Redesigning a minibinder against an RloB-like protein

Target, an RloB-like protein from Moraxella: MLKPKKIPEIVVLVEGENEQKYWDAIRFLGKTKKFNLWQATEAKIKSLLRTIKVSSQIVVIADTDQLQEINNFIHNISSLKKHCKLAPIVILQCENFEDELCYFCNCKISHLYSHFGATGIDNLKSNINKEKHLIKKLEKIKHNSSLMWSRSGKNSQKSFDDIKNLIGNHDTLIDKGIRVDFNS

Starting binder: SRAELEELLAEVLERAREIEEFLEEMLEDAEEDGEDTERIERSARFFKQFFERRARRIREALAQ

Here is the predicted structure of the unmutated complex.
Amino acid sequence: MLKPKKIPEIVVLVEGENEQKYWDAIRFLGKTKKFNLWQATEAKIKSLLRTIKVSSQIVVIADTDQLQEINNFIHNISSLKKHCKLAPIVILQCENFEDELCYFCNCKISHLYSHFGATGIDNLKSNINKEKHLIKKLEKIKHNSSLMWSRSGKNSQKSFDDIKNLIGNHDTLIDKGIRVDFNS
Amino acid sequence: SRAELEELLAEVLERAREIEEFLEEMLEDAEEDGEDTERIERSARFFKQFFERRARRIREALAQ
């Protein structure tokens, strides 16, 4: 009979199942949920937030291939910030999970296809999700998981430059976490 | 502007302190209860490095 404990939670909002698989495979703390902040309506944000304690730390892992929705994304980040005591931590992918893998394996997408026995992007995503030893398989092509998502804006692809230009042209309130990622 | 970058650096450092304290409390609770601490320790290292990189980038921008 264990006494109840207040346990703060980390909630990780991700774009797809591959990020959920990877987060679990690297043994990080946090409950992952698929949630698209670029496309979410106010009703969907409110519904999500009813499931998240105000004491939780929200972590966001988001693609940057939907930049036309940047105003909605920023608005939704602000809603997360207002809900939780801790401001959300935002990790931006340049441009998506597969691009981050290619960068941190120092390979092209075709190499990922052959490494996972995939014939295209959908098959690659499926095979990544099925992999029982994902990190060990990635290590065979020189992946260092301790460096994942460490890419700076100075070395970023075009999408980070587009994000920096877009933010510089807005008068709206911008989550400072997003600005920190873009200004570096 | 320089003033904006200094403000951002202060916020990054405060955010780093907040997540560090959050995870340290979880670590202490897990140790007290005899629970596995691996996920907490890995996350603590990740977020420490994450915010150290952000702070370094801002300091480099300030040095220009």

All structures and outcomes here are computed, and none is measured by experiment.

1. Problem: In the binder's second helix, F51 packs against target I89, and R57 hydrogen-bonds to the target's S150 backbone. Classify F51M/R57Y as predicted to enhance, reduce or preserve affinity. Solution: Strongly affinity-reducing, with no reliable placement on the target. Losing the ring, the hydrogen bond or both may be responsible. The starting design remains the parent.

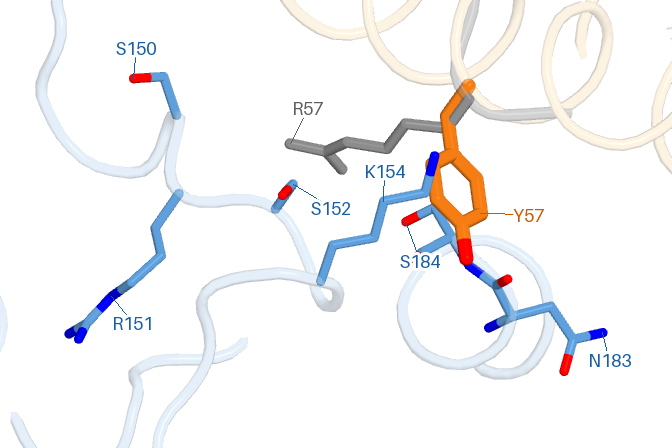
R57Y, overlaid on the parent's pose near target S150 and S152, with the old side chain gray, the new one orange and target residues blue. Each close-up shows one of several predicted models, with close polar atoms joined by dashes; the text follows the consensus of the predictions, so the two can differ.

2. Problem: Binder M26 rests on target I7 and L29, D29 grazes target K5, and R42 lies against target R27 and F28. Does M26H/D29Y/R42N cost any predicted binding? Solution: No, it gains binding. H26 adds a hydrogen bond to the target's P8 backbone, Y29 packs on K3 and I7, and N42 bonds to the I26 and R27 backbone. Together these probably outweigh a lost salt bridge between binder D33 and target K5. This variant becomes the parent.

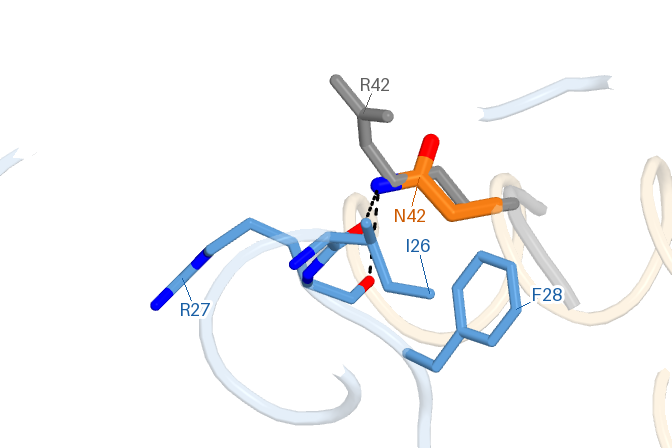
R42N beside target I26, R27 and F28.

3. Problem: Binder E11 brushes target K176, E32 pairs with target K3, and R57 now also pairs with target D181. If I introduce E11Y/E32P/R57D, does modelled binding go down? Solution: Yes, it drops. Y11 reaches target G177, but P32 loses contact and D57 only skims S184. Forfeited salt bridges, including binder D36's to target R27, are a likely cause.

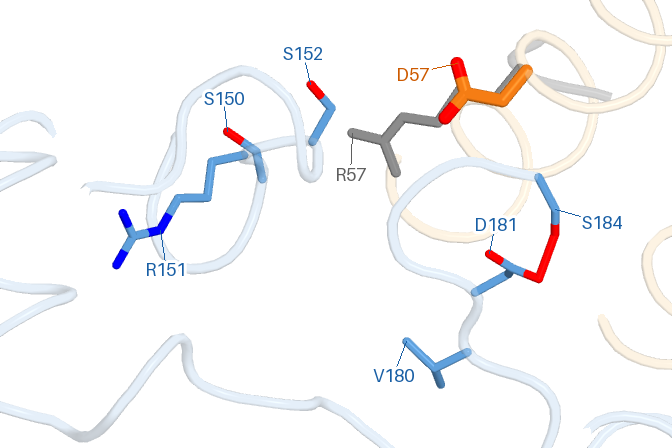
R57D near target S150, S152 and D181.

4. Problem: Binder E18 lies against target L86, and F51 against target I89. Does E18F/F51D render the binder less effective in the model? Solution: Yes, far less effective, and no dependable pose emerges. Burying a carboxylate against isoleucine is probably costly, though F18 may contribute.

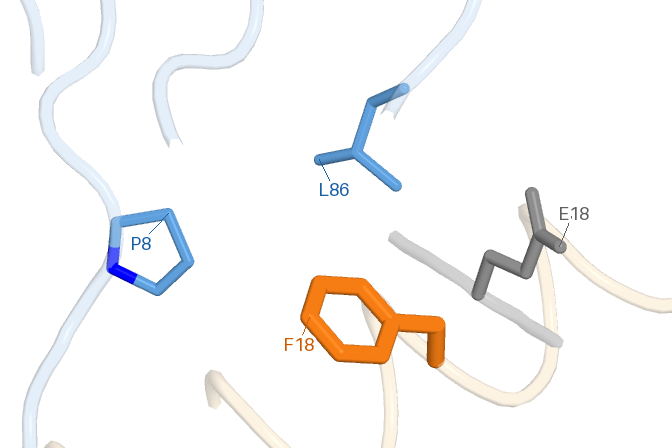
E18F near target P8 and L86.

5. Problem: Binder E7 pairs with target K176, F22 covers target P8, I10, Q57 and L86, and R39 pairs with target D24 beside the like-charged R27. Is E7D/F22M/R39Y predicted to be deleterious? Solution: No, it is about neutral, and the parent stays. D7 disengages and M22 gives up target L86. Y39 packs on target R27 to L29 and hydrogen-bonds to R27, perhaps offsetting the lost salt bridges.

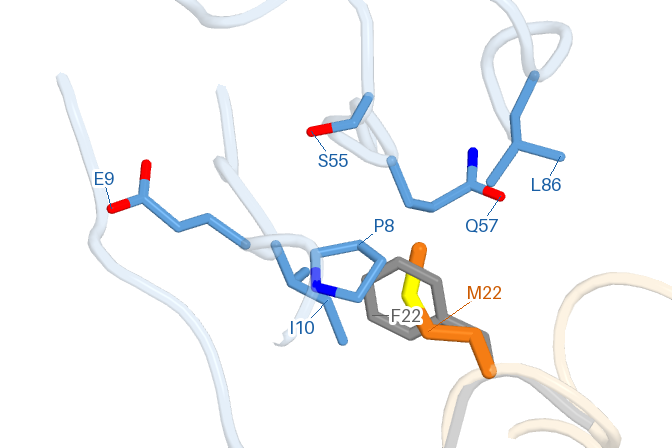
F22M among target P8, I10, Q57 and L86.

6. Problem: Binder F46 nestles against target F28, I91 and W149, while R54 bonds to the target's V90 backbone and pairs with D181. Does F46N/R54D leave predicted binding intact? Solution: No, it severely impairs it, leaving no credible pose. Asparagine likely covers the hydrophobic patch poorly, and aspartate could repel target D181.

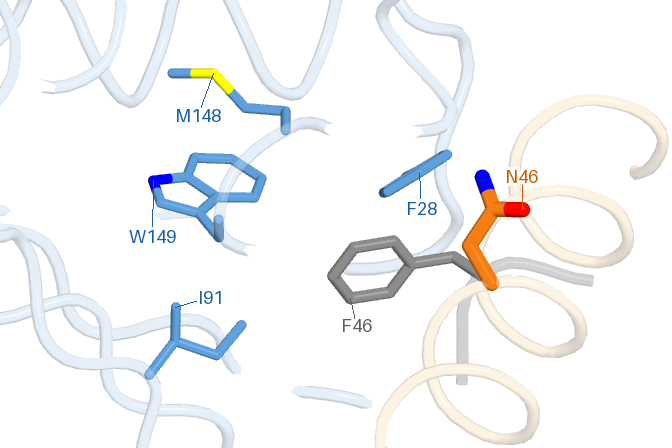
F46N, overlaid on the parent's pose near target F28, I91 and W149.

7. Problem: Binder F51 touches target I89, and R57 engages target S150, S152 and D181. Classify F51M/R57Q by its expected effect on affinity. Solution: Strongly affinity-reducing. M51 makes no lasting contact, and Q57 only grazes target S152 and G177. Variant 3 loses R57 at a smaller cost, which hints that the F51 ring matters.

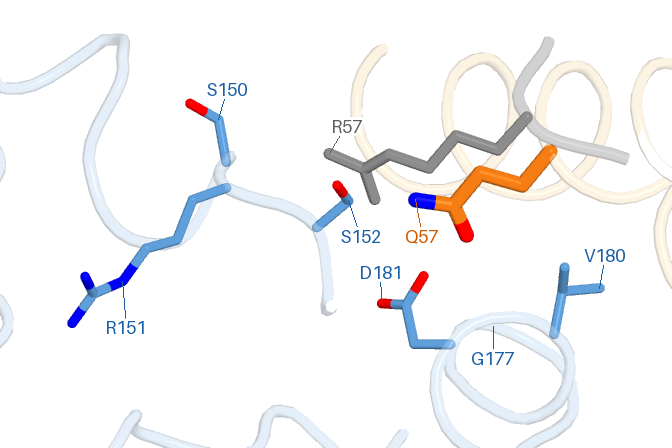
R57Q near target S150, S152, G177 and D181.

8. Problem: In the second helix, binder I40 packs against target L29, and I58 against target V180. Does I40M/I58L cost any modelled binding? Solution: Yes, a great deal. Both contacts fade and the binder shifts, pulling its first helix off target K176, L86 and Q57. The replacements are still hydrophobic, so side-chain shape seems to matter at one site or both.

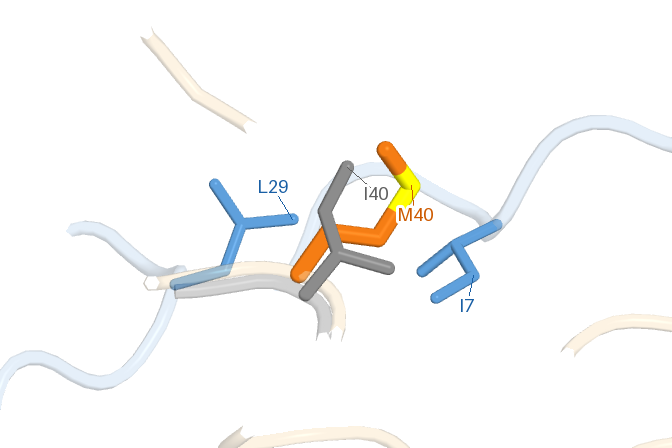
I40M near target I7 and L29.

9. Problem: In the first helix, binder E11 skims target L173 and K176, and E25 skims target I7. If I introduce E11G/E25L, does predicted binding go down? Solution: No, it holds roughly steady, and the parent is kept. Both positions remain marginal, which probably explains the tolerance. Elsewhere, binder R15 gains a salt bridge to target D181, while binder L8 and R57 lose contacts.

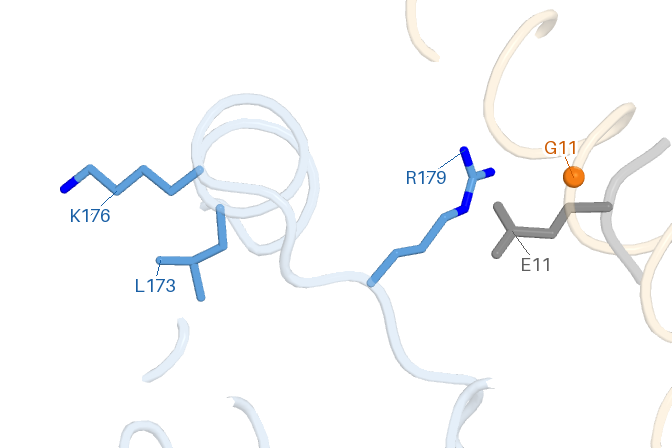
E11G near target L173, K176 and R179.

10. Problem: Binder R39 pairs with target D24 and bonds to the F28 backbone, while R54 holds target V90 and D181. Does R39L/R54F render the binder less effective, as computed? Solution: Yes, much less. L39 still packs on target R27 to L29 and F54 meets R179, but neither side chain can form hydrogen bonds or salt bridges. Since variant 5 tolerates losing R39, R54 is the likelier source, although tyrosine keeps a polar contact that leucine cannot.

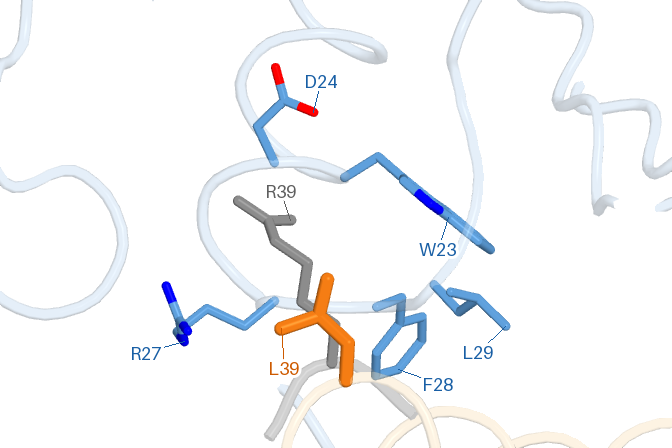
R39L beside target D24, R27, F28 and L29.

11. Problem: Binder D36, in the loop between the helices, and nearby E38 both pair with target R27. Is D36L/E38K deleterious to predicted binding? Solution: Yes, severely. L36 hardly reaches target L29, and K38 sets a positive charge against R27. Binder E35 steps in to pair with that arginine, but apparently cannot make up for the lost acids.

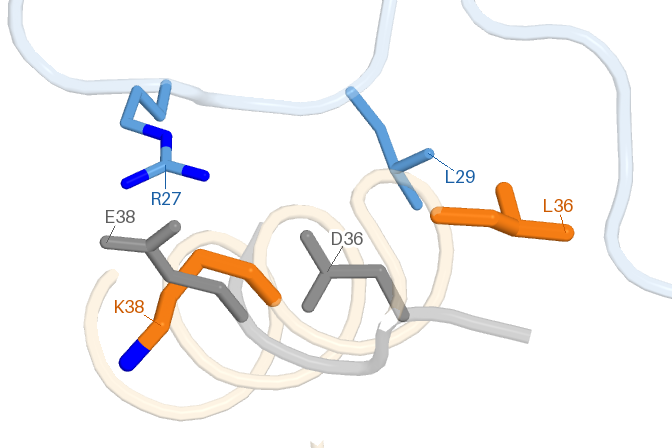
D36L and E38K near target R27 and L29.

12. Problem: Binder E38, R39 and R57 form salt bridges with target R27, D24 and D181, respectively. Does E38I/R39V/R57D leave modelled binding intact? Solution: No, it impairs it greatly. I38 grazes target R27, V39 retains only packing, and D57 rests on S184. Binder I40 also leaves target L29. Losing charge pairing at both ends of the helix is a plausible cause.

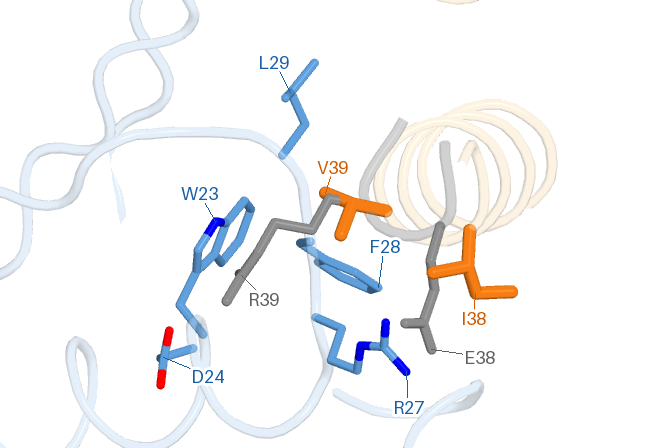
E38I and R39V near target D24, R27, F28 and L29.

13. Problem: Binder E11 brushes target K176, R53 packs on target S150, and R54 binds target V90 and D181. Classify the predicted effect of E11M/R53S/R54H on affinity. Solution: Strongly affinity-reducing. The pose moves, M11 and H54 hold no persistent contact, and S53 scarcely reaches target S150. Histidine probably lacks the reach and charge that arginine supplies here.

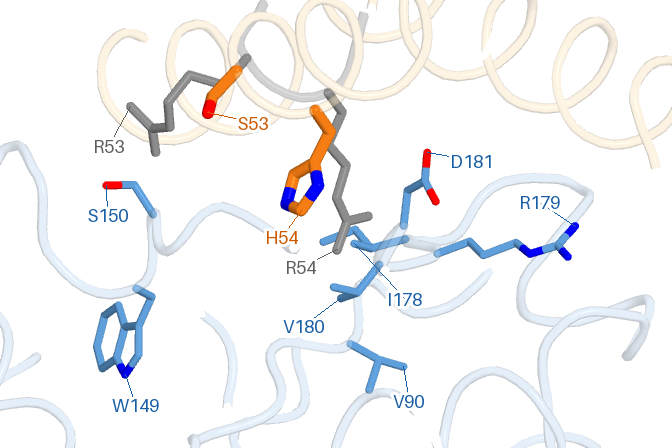
R53S and R54H near target V90, S150 and D181.

14. Problem: Binder R15 hydrogen-bonds to target Q57 and the A87 backbone, and F22 covers target P8, I10, Q57 and L86. Does R15Q/F22L cost any expected binding? Solution: No, it gains binding. Q15 bonds to the backbone of target A87 and P88, which may suit its amide well. L22 touches only target P8 and I10, so its contacts do not explain the gain. This variant becomes the parent.

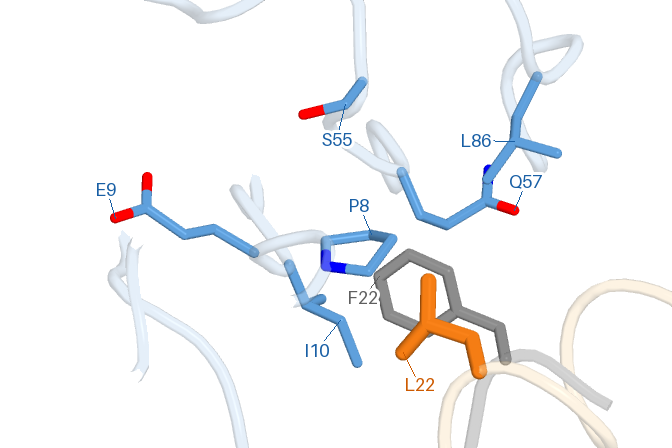
F22L among target P8, I10, Q57 and L86.

15. Problem: Binder Q15 bonds to the target's A87 and P88 backbone, and F50 packs on target I89 and I91. If I introduce Q15H/F50T, does computed binding go down? Solution: No, it stays about level, and the parent is retained. T50 loses contact, but H15 bonds to target Q57 and A87 and packs on I89, possibly compensating.

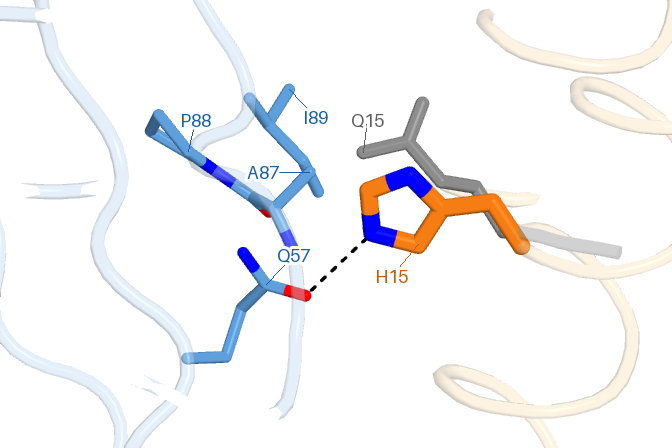
Q15H near target Q57, A87, P88 and I89.

16. Problem: Binder L22 packs on target P8 and I10, L23 grazes target I10 and L29, and N42 bonds to the target's I26 and R27 backbone. Does L22I/L23K/N42E render the binder less effective in prediction? Solution: Yes, drastically, with no trustworthy pose. Lysine may bring charge into a hydrophobic spot, and glutamate cannot donate asparagine's hydrogen bonds. I22 may also fit poorly.

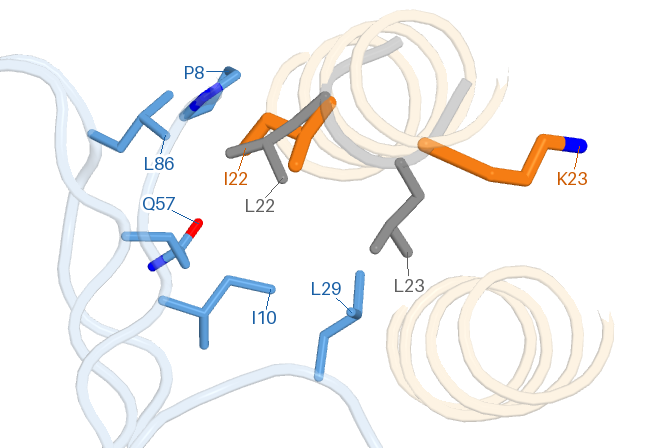
L22I and L23K near target P8, I10 and L29.

The best design is variant 14, which carries R15Q/F22L/M26H/D29Y/R42N. It has a confidently modelled interface and is predicted to bind far better than the start.

Final binder: SRAELEELLAEVLEQAREIEELLEEHLEYAEEDGEDTERIENSARFFKQFFERRARRIREALAQ

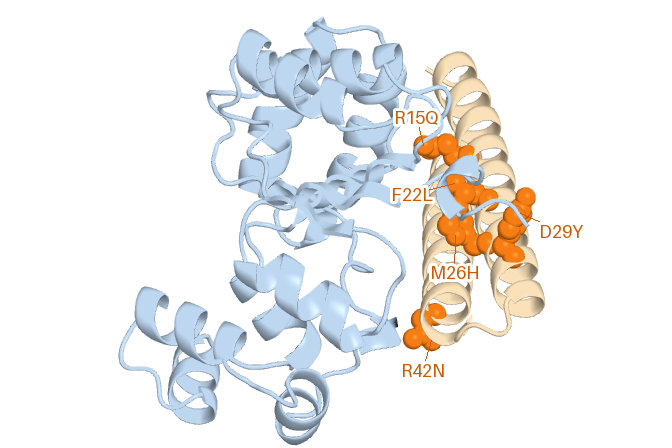
The final complex, with the target pale blue, the binder pale orange and side chains that differ from the start as orange spheres.

What does this target want? Replacements always come in groups here, so each position's role is inferred. The predictions favor aromatic binder residues F46, F47 and F51 over the hydrophobic surface of target F28, V59, I89, I91 and W149, with I40 and I58 on either side. They favor arginine at binder 54 and 57, near target D181 and S150, and acids at 36 and 38 facing target R27. Neutral hydrogen-bond donors at binder 15, 26 and 42 suit the target's exposed backbone. A medium hydrophobic side chain suffices at 22, and tyrosine at 29 covers target I7.

Binder positions 7, 11 and 25 appear permissive, 39 accepts arginine or tyrosine, and F50 can go, at least alongside H15. The predictions disfavor charged or small polar residues at 23, 46 and 51, removing the acids around target R27, and replacing binder R54. Even conservative hydrophobic replacements at 40, 51 and 58 occur only in variants predicted to bind far worse.